Interviewer: The target is a putative bacterial toxin of the PIN family, from a toxin-antitoxin system. What is its site like?

The target sequence: MKLILDSNIIIAAFATHGICHSIFEYCISNHEIYISEEILGEIEHNLASKIKLPDRIIKEIRTYLLGHCKISIPTEIESSKCRDESDLHILGLARNVMANIIISGDRDLLVLKEFEVTKIVSSREFWEMVKK

The starting minibinder, 64 residues long: QDMYLIYIRIIVQLYKYMNKGDKKKEKEIVKEFREKFSEEQVKELEKELRKKFSKKYVKFLLSN

Co-folded model of the target and the binder:
């Protein structure tokens, strides 16, 4: 499947020994993860500002993500499609690559339940699907 | 199992807990790192940590 993980899911995968780590490891082995410069930028900003990782390690993480994910450019999305304009790039990426699933913890995305051909699920919901 | 993904997680968690001063979690993460990675990789980690954290703190944390 074609998957999009929002930046917070990927950050949690790197920062915890929990469900997001398991999801990410499963997805890189079994599916196609799509990423954008917008998602990468959000990850890098968080790792630098909140975790305070050195730039060298952040660059290594970027290289790792580019080696395991497919980079693409989001299409423009009308601001009426989501309450939070900062989430429009996720929907634009999903439209451009025709993603099957967005995995997100963001309530403004999750409330949509779906966007065009793309389902929007929580990390918990995704993991329950995999366990079946 | 992707060993580099495990390496990234350990490094991210270690910086997180060292910045918070969570000594118990720091020791747990270092134990996991020593179980999974070589002594040469421990030495490289020490060099990197010393750029941000004191020599005394890093040496104590990474000692057996």

Designer: The site is mostly helical, with a hydrophobic patch around target F14, I51, I57, I61 and Y64, bordered by charged residues and histidines. The binder lays helix 1 across it, with helix 3 at one edge. All the structures and binding effects here come from computation, not measurement.

Interviewer: The first mutant combines R9M and S63K. Binder R9, in helix 1, touches target F14, T16, H17 and H21, while loop residue S63 has no lasting contact. Should I worry about binding?

Designer: No, predicted binding is about the same, so the starting design remains the current lead. M9 keeps target F14 and H21, and K63 stays uninvolved. A flexible, uncharged chain can apparently stand in for arginine.

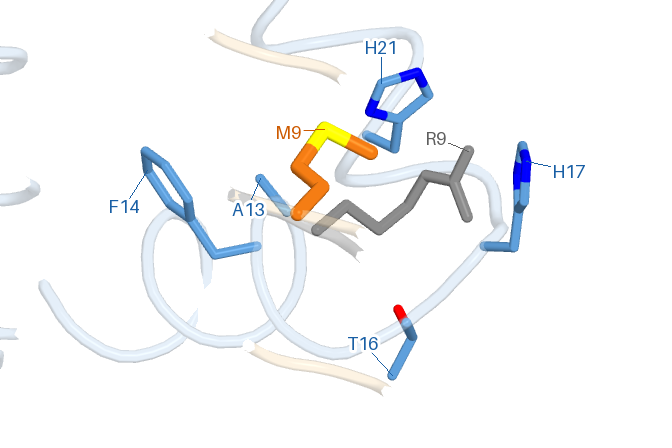
R9M near target F14, H17 and H21, with the old side chain gray, the new one orange and target residues blue. Throughout, dashed lines are the polar contacts of just the one model drawn; the text counts only contacts that most of the models share.

Interviewer: Binder Q13, in helix 1, rests against target A15. Does Q13D retain less affinity than the current lead?

Designer: Yes, it is predicted to retain less. D13 hydrogen-bonds to target H17 but leaves A15. The new bond may not repay the cost of pulling a charge away from water.

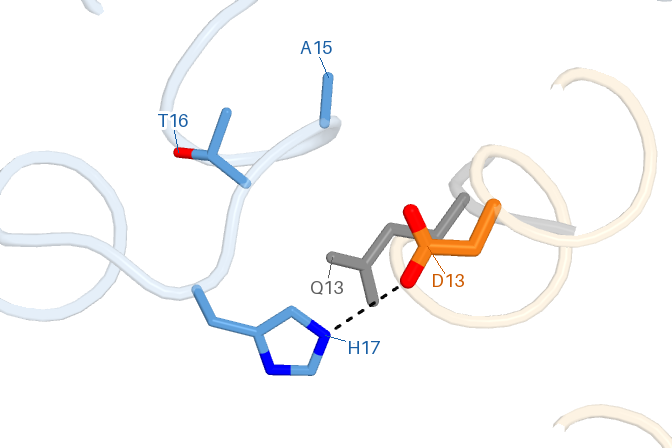
Q13D beside target A15, T16 and H17.

Interviewer: Binder loop residue D2 leans on and hydrogen-bonds to target Y64, and N19 in helix 1 bonds to target I51's backbone. Is binding preserved, improved or reduced following D2N with N19Q?

Designer: Reduced, in the prediction. N2 bonds to target E25 instead, and Q19 simply touches target K52. Either lost hydrogen bond could be responsible.

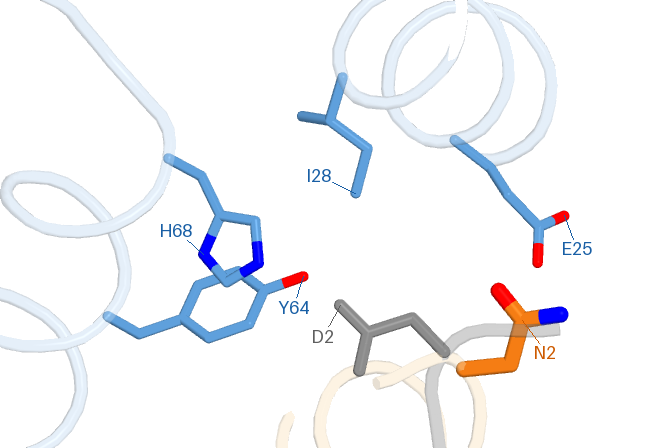
D2N among target E25, I28, Y64 and H68.

Interviewer: Binder I8, in helix 1, sits against target F14, I61 and Y64. I'm worried I8L might wreck binding. Should I be?

Designer: No, it is predicted to enhance binding greatly, and this mutant becomes the current lead. L8 has the same partners, while binder V12 gains target L53, binder K16 bonds to target A15's backbone, and binder Y15 leaves target I57. Leucine branches farther from the backbone and favors helices, so it may seat the whole helix better.

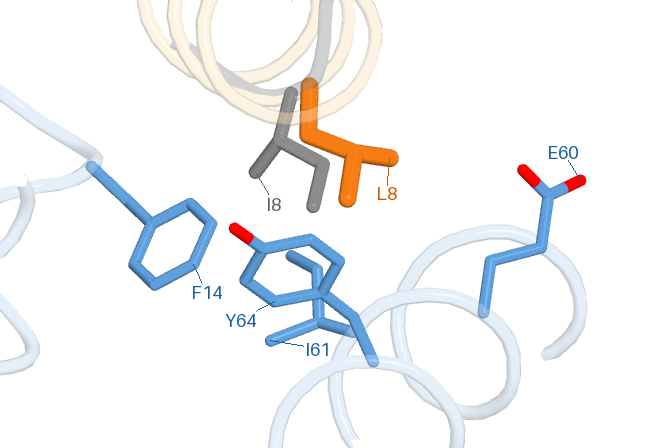
I8L among target F14, E60, I61 and Y64.

Interviewer: Back at binder D2, with its hydrogen bond to target Y64, does D2L hold less affinity than the current lead?

Designer: Yes, its computed affinity is lower. L2 lies against target E25, and binder L5 loses target H21 and E25. Both replacements of D2 give up Y64, which suggests that bond matters.

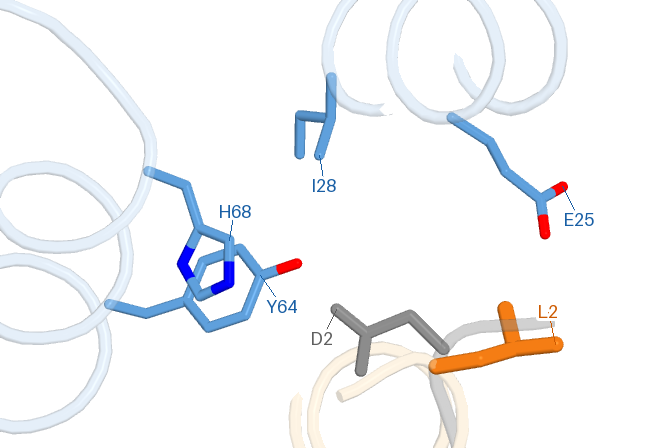
D2L with target E25, I28, Y64 and H68.

Interviewer: Q1, at the binder's tip, has no stable partner. Does Q1M preserve, improve or reduce binding?

Designer: Predicted binding is preserved, and the current lead stands. M1 only grazes target E25, probably too lightly to matter.

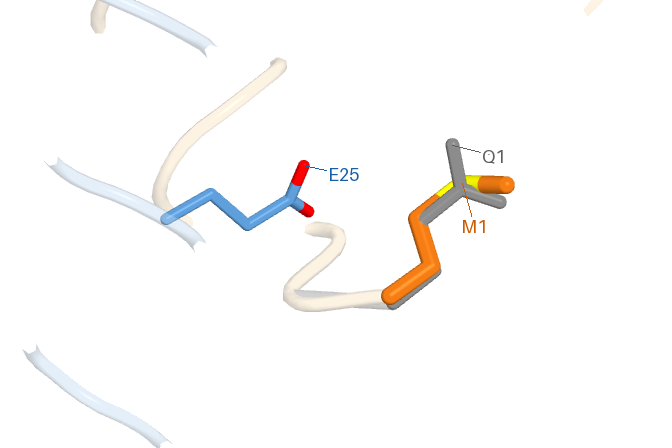
Q1M near target E25.

Interviewer: In the current lead, binder Q13 touches target A15 and T16. Should I fear Q13Y?

Designer: Yes, binding is predicted to worsen sharply. The mutant cannot be placed reliably on the target, so its contacts are unknown. The ring may be too bulky beside that loop.

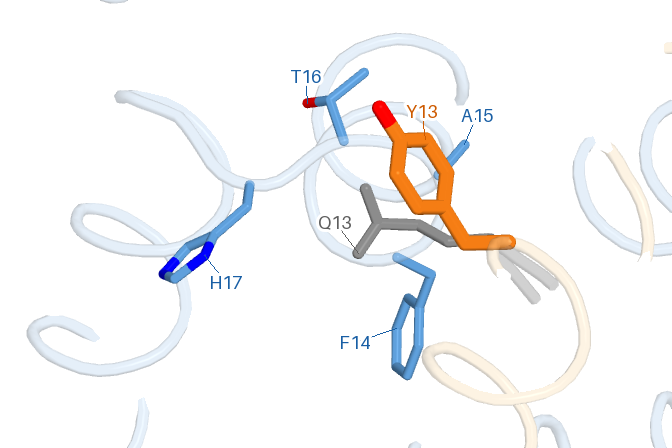
Q13Y, laid onto the earlier design's pose, near target F14, A15, T16 and H17.

Interviewer: In helix 3, binder E48 forms a salt bridge with target R56 and touches I57. Does E48W retain less affinity?

Designer: No, its modelled affinity is about the same, and it isn't carried forward. W48 merely brushes target E60, but binder K52 picks up target I57 and a salt bridge with E60, perhaps offsetting the loss.

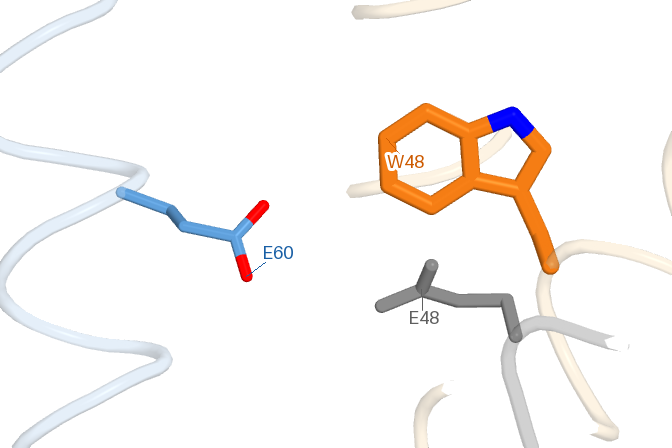
E48W near target E60, with the old binder laid onto the new pose.

Interviewer: Binder Q1 is free, while R9 lies against target F14 and now hydrogen-bonds to H17 and H21. Is binding preserved, improved or reduced following Q1K with R9F?

Designer: Greatly reduced, by prediction. K1 forms a salt bridge with target E25, and F9 touches target F14, T16, H17 and H21 without hydrogen bonds. Since methionine is tolerated at position 9 in the starting design, I suspect the rigid ring, though Q1K may contribute.

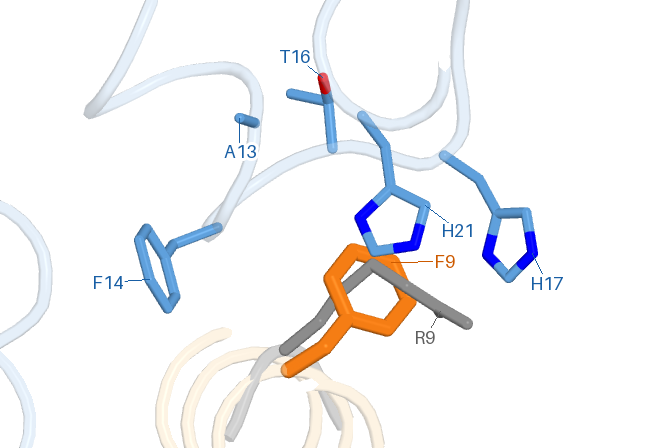
R9F among target F14, T16, H17 and H21.

Interviewer: In helix 1, binder Y4 hydrogen-bonds to target E60 and touches Y64, while binder V12 nestles among target F14, A15, I51 and L53. Might Y4K with V12T wreck binding?

Designer: No, the pair is expected to enhance it, and both join the current lead. K4 keeps target Y64 and forms a salt bridge with E60, and T12 keeps valine's neighbors. The charge pairing may help, as may threonine's similar shape with added polarity, but their effects aren't separated.

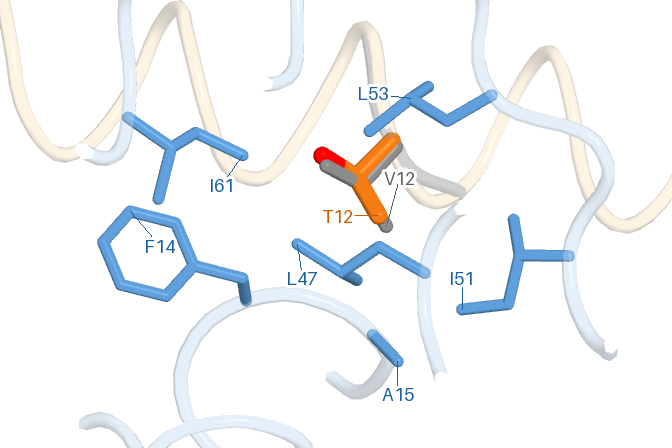
V12T among target F14, A15, I51 and L53.

Interviewer: Binder E48 still contacts target R56 and I57, and binder K52, also in helix 3, bonds to the backbone of the target's own K52. Does E48L with K52Q retain less affinity?

Designer: No, it is predicted to hold more, and becomes the current lead. L48 rests on target P54 and I57, Q52 keeps the backbone bond, and binder K51 no longer sits near the like charge of target R56. Hydrophobic contact and less repulsion plausibly outweigh the lost salt bridge, though neither mutation earns sole credit.

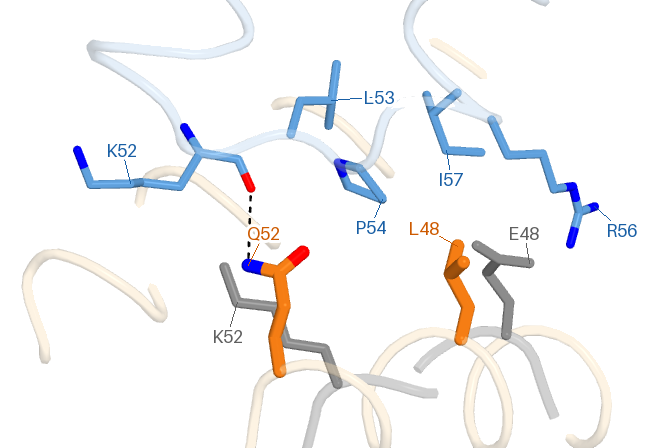
E48L and K52Q beside target K52, P54, R56 and I57.

Interviewer: Binder L8 touches target F14, E60, I61 and Y64, and binder R9 meets target F14, H17 and H21. Do L8P and R9Q together preserve, improve or reduce binding?

Designer: They reduce predicted binding severely. P8 keeps only target I61, although Q9 touches target F14 and bonds to H21 and A13's backbone. Binder K4 also loses its salt bridge. Proline is the likelier culprit, as it disrupts helices and covers less of the patch.

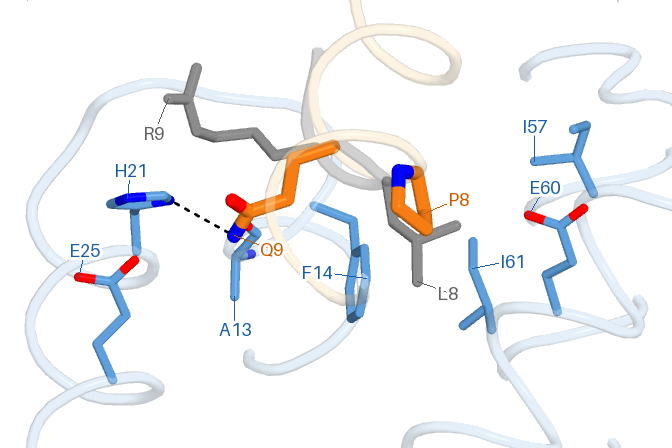
L8P and R9Q near target A13, F14, H21 and I61.

Interviewer: Binder K4 pairs with target E60 and touches Y64, and binder T12 sits among target F14, A15, I51 and L53. Should K4N with T12H worry me?

Designer: Yes, modelled binding is far weaker. N4 keeps Y64 without the salt bridge, H12 loses L53, and binder Q13 comes off target A15 and T16. Histidine may be too large for the pocket, compounding the lost charge.

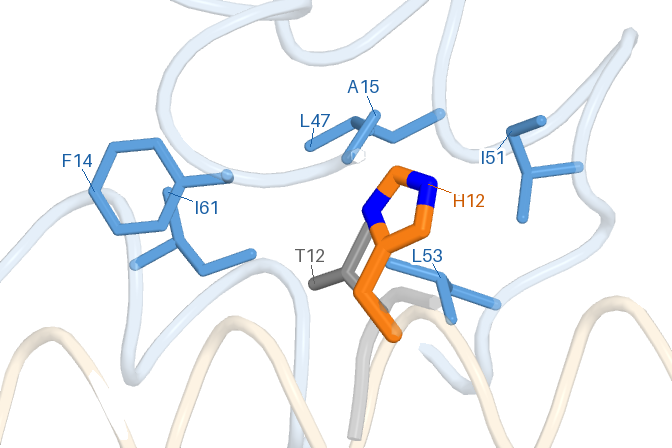
T12H among target F14, A15, I51 and L53.

Interviewer: Binder Y15, in helix 1, covers target L53 and P54, and binder Q52 bonds to target K52's backbone. Does Y15N with Q52M retain less affinity?

Designer: Yes, far less is predicted. N15 bonds to that backbone and keeps L53 but loses P54, while M52 shifts to target R56, I57 and E60. Binder T12 and Q13 lose contacts too, so the pair may unsettle helix 1.

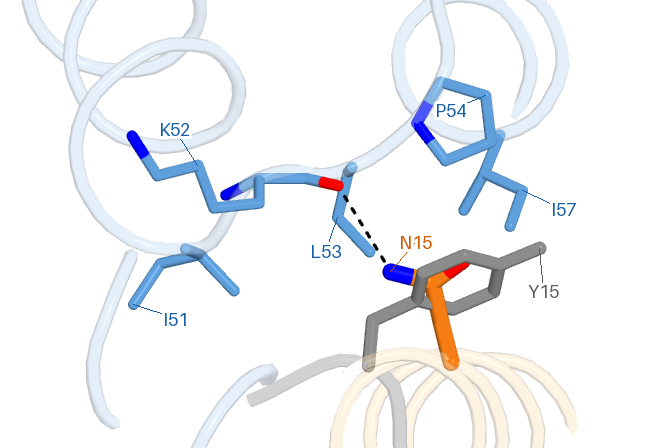
Y15N beside target K52, L53 and P54.

Interviewer: Binder Y7, in helix 1, skims target R56 and E60, and binder T12 occupies the pocket by target F14 and I51. Is binding preserved, improved or reduced following Y7W with T12V?

Designer: Reduced, as computed. W7 just brushes E60 and V12 keeps threonine's partners, so the contacts don't explain the drop.

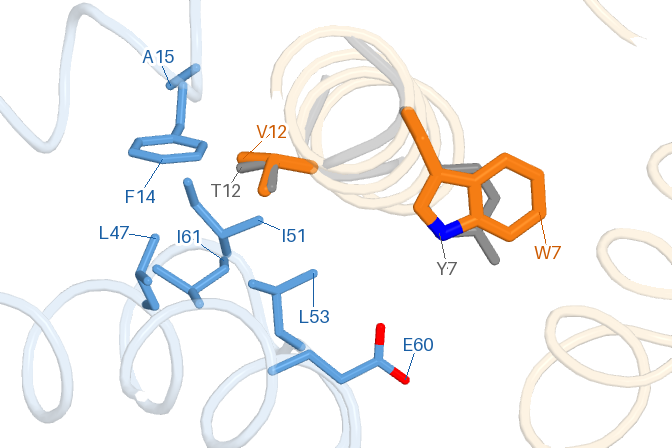
T12V and Y7W with target F14, I51, L53 and E60.

Interviewer: Binder Q1 now grazes target E25, and T12 has target F14, A15, I51 and L53 around it. Could Q1K with T12I damage binding?

Designer: Yes, binding is predicted to worsen. K1 forms a salt bridge with E25, while I12 trades target I51 for I61. Its extra bulk may fit poorly, but Q1K could share the blame.

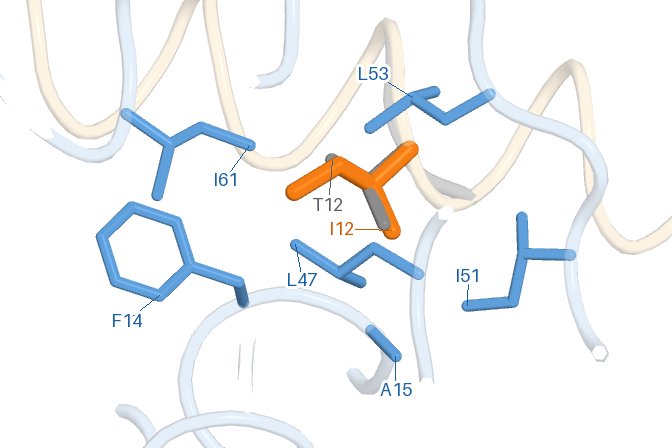
T12I among target F14, I51, L53 and I61.

Interviewer: Binder R9 touches target F14 and H21 and bonds to H17, while binder Y15 lies over target L53 and P54. Does R9W with Y15H hold less affinity than the current lead?

Designer: Yes, much less in the prediction. Both keep those neighbors, with W9 bonding to target T16's backbone instead, but binder L48 loses its contacts and Q52 swaps its backbone bond for target R56. The new rings may shift how helix 3 sits.

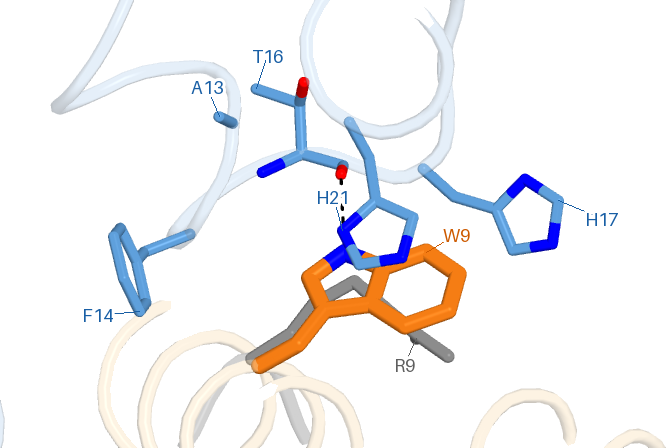
R9W near target F14, T16, H17 and H21.

Interviewer: Which design is best overall?

Designer: The one carrying Y4K, I8L, V12T, E48L and K52Q. It is predicted to bind far better than the start, with a confidently modelled interface.

Its sequence: QDMKLIYLRIITQLYKYMNKGDKKKEKEIVKEFREKFSEEQVKELEKLLRKQFSKKYVKFLLSN

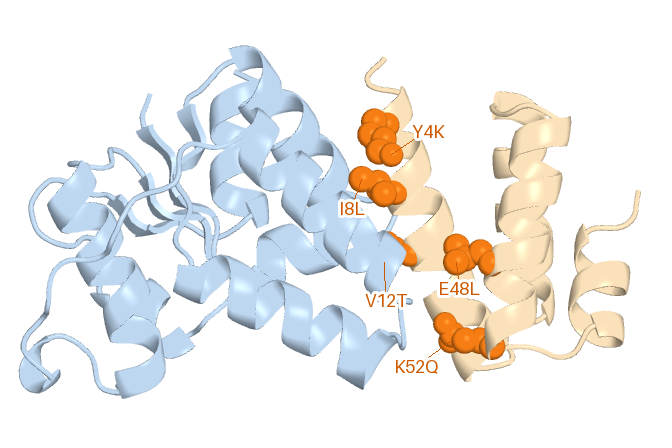
The final complex, with the target pale blue, the binder pale orange and side chains that differ from the start as orange spheres.

Interviewer: What does this target want from a binder?

Designer: The predictions favor a helix covering target F14, I61 and Y64 with binder L5 and L8, the latter being the clearest single gain. Around that core, they favor binder D2 bonding to target Y64, a long flexible chain at position 9, and Q13 against target A15 and T16.

Paired mutations suggest, less firmly, lysine at binder position 4 facing target E60, a compact threonine at 12, tyrosine at 15 over target L53 and P54, leucine at 48 against target P54 and I57, and a backbone-bonding glutamine at 52. They also argue against proline at 8, rings at 9 and larger side chains at 12, while single mutations disfavor aspartate and tyrosine at 13. A new hydrogen bond or salt bridge is no guarantee of better predicted binding when established contacts are lost along with it.